Tuning a nanobody against ribosomal protein bS6

A tryptophan offers its broad aromatic ring from a strand of the target, the bacterial small ribosomal subunit protein bS6. The site around it mixes hydrophobic side chains with acidic and basic ones.

Target sequence: MRPYELMVLIHPDTEEVKAQVDEISEVIKGLGGEFLKADIWGKRRLAYPVNKQIEGYYALLDFNLEPSKVSEIDRLLKLRDRVLRHLIVRLDEE

Starting nanobody: QVQLVETGGGLVQPGGSLRLSCTASGFTVRYGTMTWYRQAPGKQRELVAVILAGGRETNYTDSVRGRFTISRDNTKNMVYLQMNSLKPEDTAVYYCNVRRYDSWGQGTQVTVSS

In silico complex, binder last:
Amino acid sequence: MRPYELMVLIHPDTEEVKAQVDEISEVIKGLGGEFLKADIWGKRRLAYPVNKQIEGYYALLDFNLEPSKVSEIDRLLKLRDRVLRHLIVRLDEE
Amino acid sequence: QVQLVETGGGLVQPGGSLRLSCTASGFTVRYGTMTWYRQAPGKQRELVAVILAGGRETNYTDSVRGRFTISRDNTKNMVYLQMNSLKPEDTAVYYCNVRRYDSWGQGTQVTVSS
Repeated sequence: MRPYELMVLIHPDTEEVKAQVDEISEVIKGLGGEFLKADIWGKRRLAYPVNKQIEGYYALLDFNLEPSKVSEIDRLLKLRDRVLRHLIVRLDEE
Repeated sequence: QVQLVETGGGLVQPGGSLRLSCTASGFTVRYGTMTWYRQAPGKQRELVAVILAGGRETNYTDSVRGRFTISRDNTKNMVYLQMNSLKPEDTAVYYCNVRRYDSWGQGTQVTVSS
């Protein structure tokens, strides 16, 4: 397993942001990942519009996962209509 | 062992500037989401600025946007908070944090007073 951090930008009209984040954490666990924590920073102004939104909820999720499973997280997050953007960063170096 | 040490706090007049520094050891700041928090007396600790792991993406609480700038120097393994146009409401102890390890420095006092 390797250390990862996922940033998710969630649509500003989302009613239950924590529920969205909790569902994402369950996806990570379902792939055999070790979920560590999530932080929700609340609604933040964006530096640039994303899908015509000028604000959104930032959430950060920290976890360990096999590198071979990261593309599946990427795929599943793209299917979630409330997720405007995501970024997965591996936290150890070469 | 992950350690963070904040420096650069002090007493400054309104409208002045300070640069806070956070020196990291035990991990590489390039691969950590680094955050500045502050806590004023009698208030809860609040997020001030963040720089995401792996890149240059940043965000700020609205009260400091346009006045404060977070940055990192991967060569020196340091994170900075440049604070311009300081106001009395910026008075607080400022803490550097790395999210992955939930590690905090001991803080540095910033006092903005005329």

Numbering runs sequentially along each chain, with no antibody scheme, and substitutions are always in the binder. Every structure here, like every gain, loss or tie, is a computational estimate and not a measurement. Each candidate is built on and compared with the baseline, the best design so far, and its substitutions carry forward only if it becomes the new baseline.

What happens when Tyr31→Trp, Glu57→Lys, Asn59→Asp and Arg100→Leu alter all three binding loops?

Prediction: The candidate ranks far lower. In CDR3, Leu100 cannot make arginine's hydrogen bonds to target Asn64 and the Phe63 backbone. In CDR2, Lys57 rests on target Met7, giving up a salt bridge to Arg85 and a hydrogen bond to Tyr58. These losses probably outweigh Asp59's new salt bridge to target Arg44 and Trp31's added contact with target Glu94.

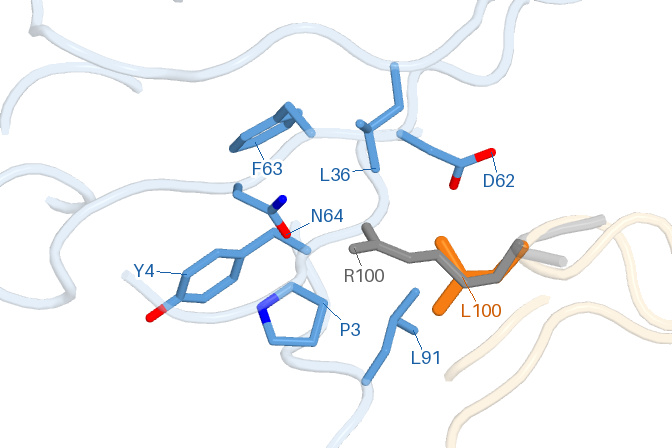
Arg100→Leu near target Phe63, Asn64 and Leu91, with the old side chain gray, the new one orange and target residues blue. Only one of the repeated predictions is pictured each time, with dashes for its possible hydrogen bonds; some don't hold up in repeat predictions, and the text doesn't count them.

How do Tyr31→Arg, Leu52→Ile, Glu57→Asp and Asp102→Asn fare together?

Prediction: They come out ahead and form the new baseline. In CDR1, Arg31 keeps tyrosine's packing against target Leu91 and Glu93, reaches Val89, and adds a salt bridge and backbone hydrogen bond to Glu93. That charge pairing is a plausible contributor, though it is not isolated. Ile52 exchanges target Leu60 for Tyr58, Asp57 retains the bridge to target Arg85, and Asn102 makes no lasting contact.

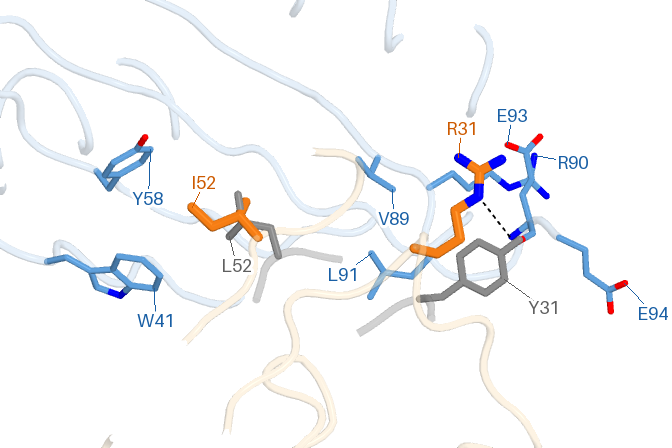
Tyr31→Arg and Leu52→Ile with target Trp41, Tyr58, Val89, Leu91 and Glu93.

What does Thr33→Val do in CDR1?

Prediction: The effect is neutral, so Thr33 stays. Threonine hydrogen-bonds to target Glu5. Valine, similar in shape but lacking the hydroxyl, makes a backbone hydrogen bond there and lies against target Glu5, Trp41 and Leu60, which may compensate.

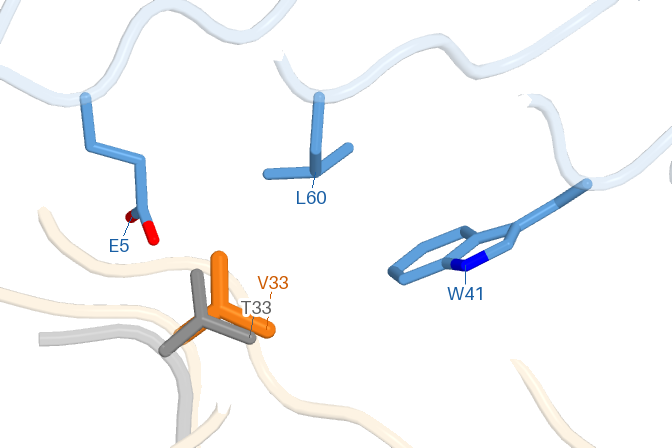
Thr33→Val beside target Glu5, Trp41 and Leu60.

What follows from Asn59→Gly in CDR2?

Prediction: Modelled binding is weaker. Asparagine leans on target Trp41 and Arg44, whereas glycine has no side chain to offer them. The lost packing is the likely cost.

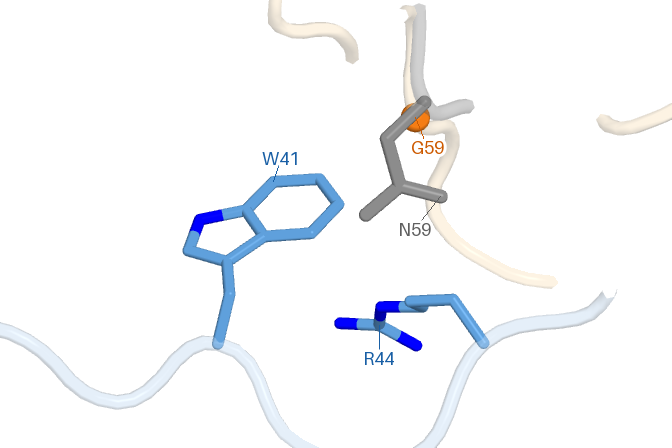
Asn59→Gly beside target Trp41 and Arg44.

Where does a candidate with Gly32→Ser, Ala53→Gly and Arg99→Ser land?

Prediction: It ranks higher and becomes the baseline. Arg99 in CDR3 forms salt bridges with target Glu5, Asp39 and Asp62, but sits near the positive Lys37. Ser99 trades all this for a backbone hydrogen bond to that lysine. Ser32 and Gly53 only graze the target, while Thr33 gains contacts with target Glu5 and Trp41, and Arg31 with the target's Arg90 backbone. Relief of repulsion or crowding may be worth more here than the salt bridges.

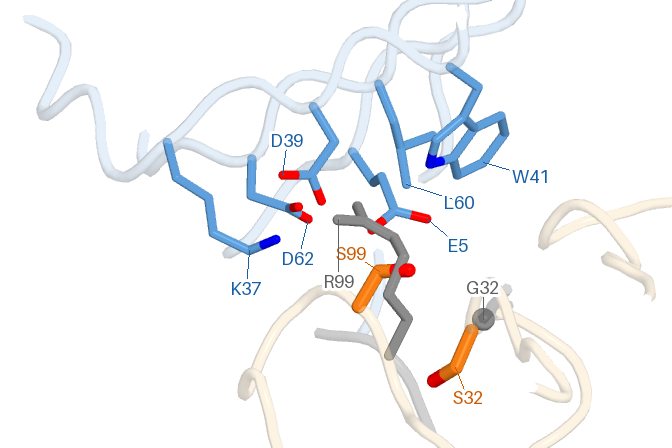
Arg99→Ser and Gly32→Ser with target Glu5, Lys37, Asp39 and Asp62.

How does Asp57→Glu, a longer acid, compare?

Prediction: It ranks about level, and Asp57 remains. Both acids pair with target Arg85, and glutamate's extra hydrogen bond to target Tyr58 brings no evident advantage.

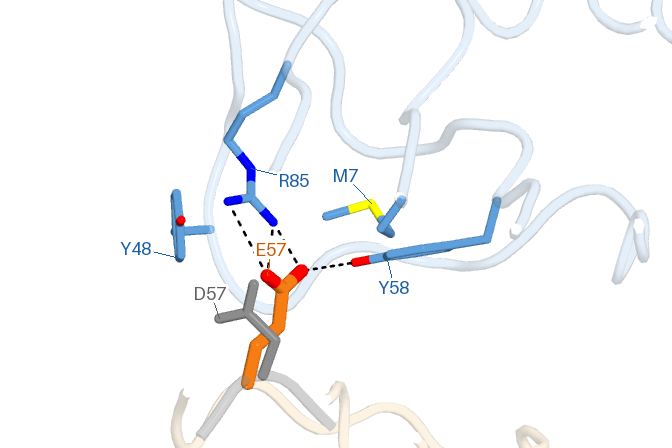
Asp57→Glu near target Tyr58 and Arg85.

What comes of combining Arg30→Tyr, Asp57→Ile and Arg100→Lys?

Prediction: The candidate underperforms severely in silico. It cannot be placed reliably on the target, so its contacts are unknown. In the baseline, Arg30 hydrogen-bonds to the backbone of target Glu94, Asp57 pairs with target Arg85, and Arg100 bonds to target Tyr4, Phe63 and Asn64. Isoleucine has no charge and lysine has fewer hydrogen-bond donors than arginine, but the effects cannot be separated.

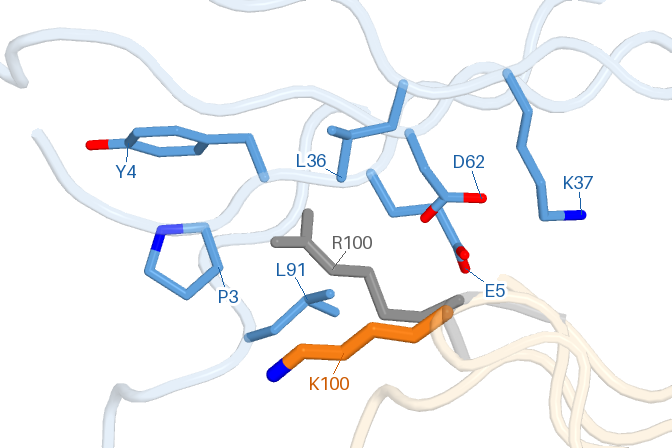
Arg100→Lys, overlaid on the baseline's pose, near target Pro3, Tyr4, Asp62 and Leu91.

What is the effect of Arg31→Lys, Ser32→Tyr and Val50→Ile?

Prediction: Computed binding is essentially unchanged, and the baseline stands. Lys31 still lies against target Val89 and Leu91 but loses the Glu93 salt bridge and Arg90 backbone bond. Tyr32's new packing on target Leu91 may offset this, while Ile50 preserves valine's hydrophobic contact with target Trp41.

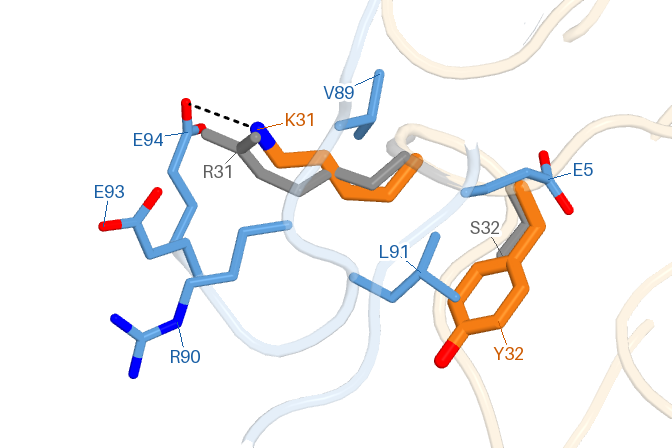
Arg31→Lys and Ser32→Tyr with target Val89, Arg90, Leu91 and Glu93.

How does the design respond to Arg31→Asn, Val50→Lys and Ser99→Asp?

Prediction: It falls far behind. Asn31 hydrogen-bonds to the backbone of target Glu93 but cannot form the salt bridge. Asp99 keeps serine's backbone bond yet brings negative charge close to target Asp39. Lys50 pairs with that same aspartate, but puts a charge where valine gave target Trp41 a nonpolar partner. Any of these could contribute.

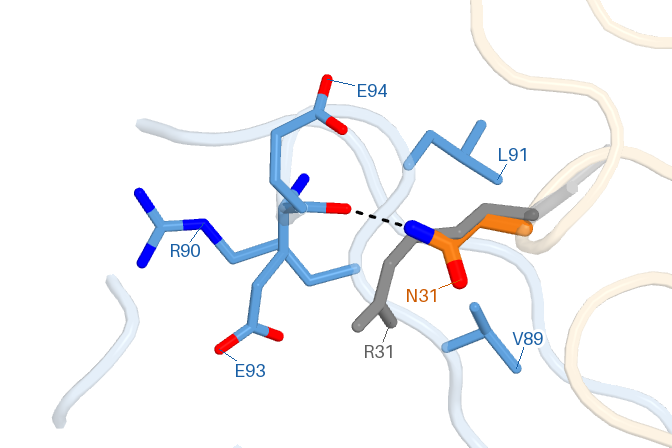
Arg31→Asn near target Val89, Leu91 and Glu93.

What about Thr33→Tyr, Gly54→Ile, Ser99→Pro and Arg100→Gln?

Prediction: The set is expected to be strongly deleterious, and no dependable arrangement of the complex emerges. Tyrosine may be too large for threonine's place by target Glu5, Trp41 and Leu60. Proline could disturb the backbone bond to target Lys37, and glutamine lacks arginine's reach, but these remain guesses.

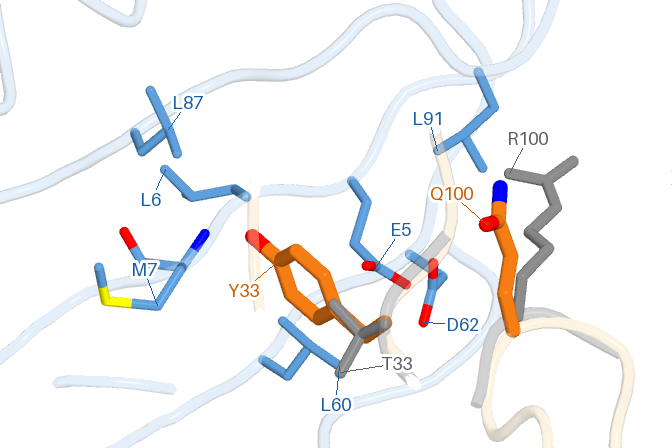
Arg100→Gln and Thr33→Tyr, overlaid on the baseline's pose, with target Glu5, Leu60, Asp62 and Leu91.

What does Gly54→Pro do in CDR2?

Prediction: It outperforms the baseline in silico and is carried forward. Glycine only brushes target Val89, while the proline ring packs against it and may also stiffen the loop. Elsewhere, Ser99 gains hydrogen bonds to target Lys37 and Asp62, and Ile52 meets target Tyr58, though Arg100 loses its bond to the target's Tyr4 backbone.

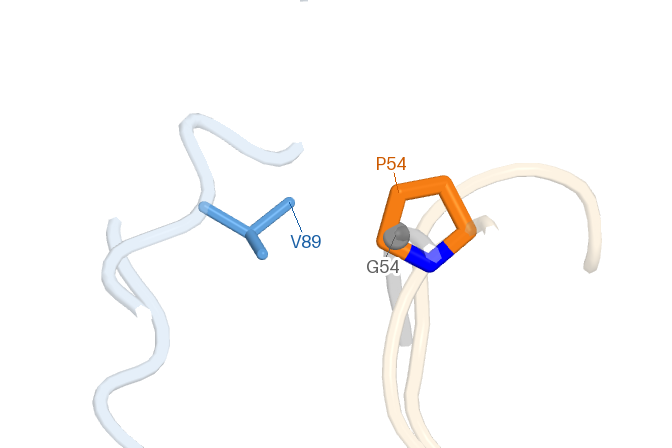
Gly54→Pro beside target Val89.

Where do Arg31→Asn, Ser32→Asp, Val50→Thr and Ser99→Gly take the design?

Prediction: Expected binding is much weaker. Asn31 forfeits the salt bridge to target Glu93, and Gly99 keeps the backbone bond to target Lys37 but drops serine's other bonds to Lys37 and Asp62. Thr50 presents a more polar surface to target Trp41, and Asp32 hardly makes contact. Thr33 and Arg100 also lose contacts, suggesting a cost spread across the interface.

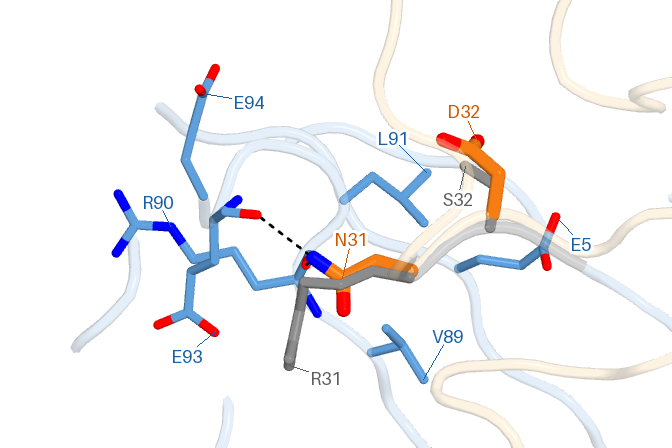
Arg31→Asn and Ser32→Asp with target Arg90, Leu91 and Glu93.

How does Pro54→Val compare?

Prediction: Valine ranks lower. Both residues sit against target Val89, so the contacts do not explain the difference. Proline's restraint of the backbone may be what matters.

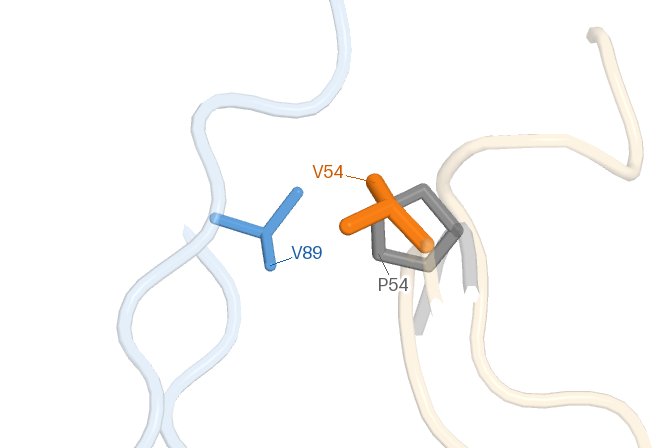
Pro54→Val beside target Val89.

What results from Ser32→Asn, Val50→Asn and Arg100→Gln?

Prediction: This candidate comes out far behind, with a placement too uncertain to read contacts from. Ser32 is peripheral in the baseline, so likelier causes are a polar amide facing target Trp41 and the removal of Arg100 from target Phe63 and Asn64.

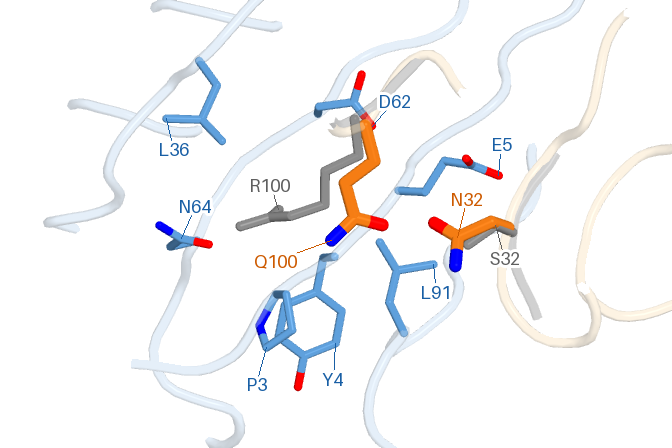
Arg100→Gln and Ser32→Asn, overlaid on the baseline's pose, near target Glu5, Asp62, Asn64 and Leu91.

What happens with an aromatic ring, Asn59→Phe?

Prediction: It underperforms in silico. Phenylalanine packs against target Trp41, Arg44 and Tyr58, but lacks the hydrogen bond that Asn59 now makes to the target's Arg45 backbone. Ser99 also loses bonds to target Lys37 and Asp62. Added packing apparently does not repay these polar contacts.

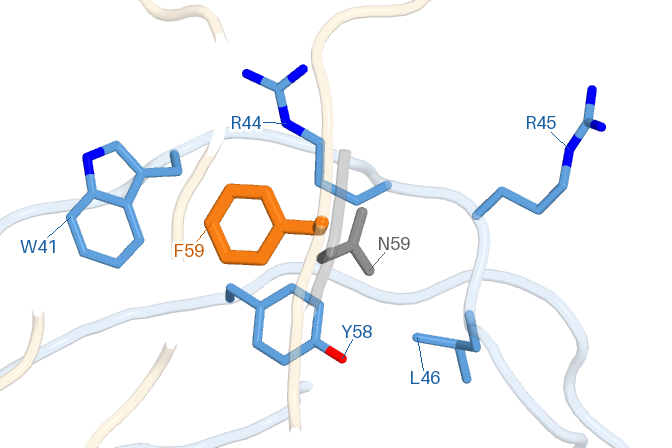
Asn59→Phe among target Trp41, Arg44, Arg45 and Tyr58.

How does Asp57→Tyr fare?

Prediction: The substitution is computed to be deleterious. Tyrosine settles on target Leu87 but gives up the Arg85 salt bridge, and Ser99 again loses bonds to target Lys37 and Asp62. Since glutamate is tolerated here, negative charge seems to be the useful feature.

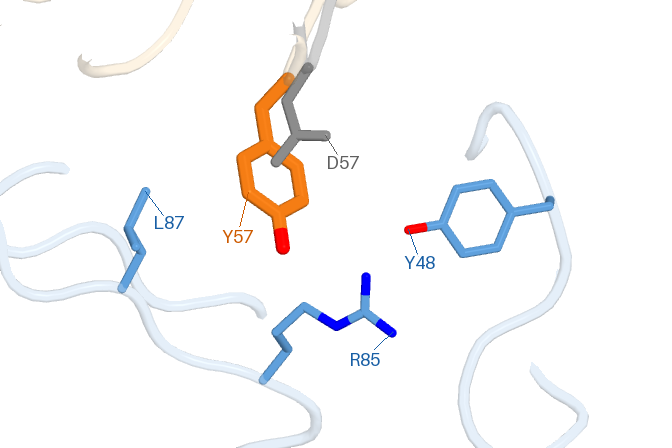
Asp57→Tyr near target Tyr48, Arg85 and Leu87.

The best design overall carries Tyr31→Arg, Gly32→Ser, Leu52→Ile, Ala53→Gly, Gly54→Pro, Glu57→Asp, Arg99→Ser and Asp102→Asn. It ranks far higher than the start, and its interface is predicted with confidence.

Final sequence: QVQLVETGGGLVQPGGSLRLSCTASGFTVRRSTMTWYRQAPGKQRELVAVIIGPGRDTNYTDSVRGRFTISRDNTKNMVYLQMNSLKPEDTAVYYCNVSRYNSWGQGTQVTVSS

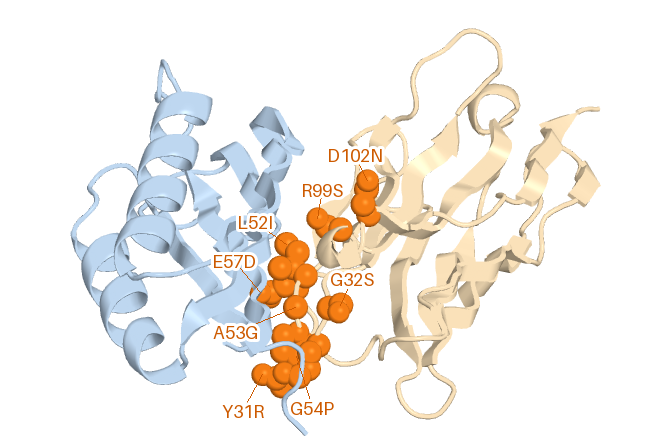
The whole final complex, with the target pale blue, the binder pale orange and side chains that differ from the start as orange spheres.

Against this target, the predictions favor an acid at binder position 57 facing target Arg85, proline at 54 against target Val89, and asparagine at 59 by the target's Arg45 backbone. Single substitutions support each of these, and show that either threonine or valine suits position 33.

Grouped substitutions give less certain guidance. They favor a long, positive side chain at binder position 31 near target Leu91 and Glu93, valine or isoleucine at 50 on target Trp41, and serine at 99 by target Lys37 and Asp62. Ile52 supplies packing on target Met7 and Tyr58. Arg100, bonded to target Phe63 and Asn64, looks worth keeping, since every candidate replacing it ranks far lower, though always alongside other changes. The predictions disfavor losing the acid at 57, valine in place of Pro54, glycine or phenylalanine at 59 and, more tentatively, asparagine at 31 or polar residues at 50.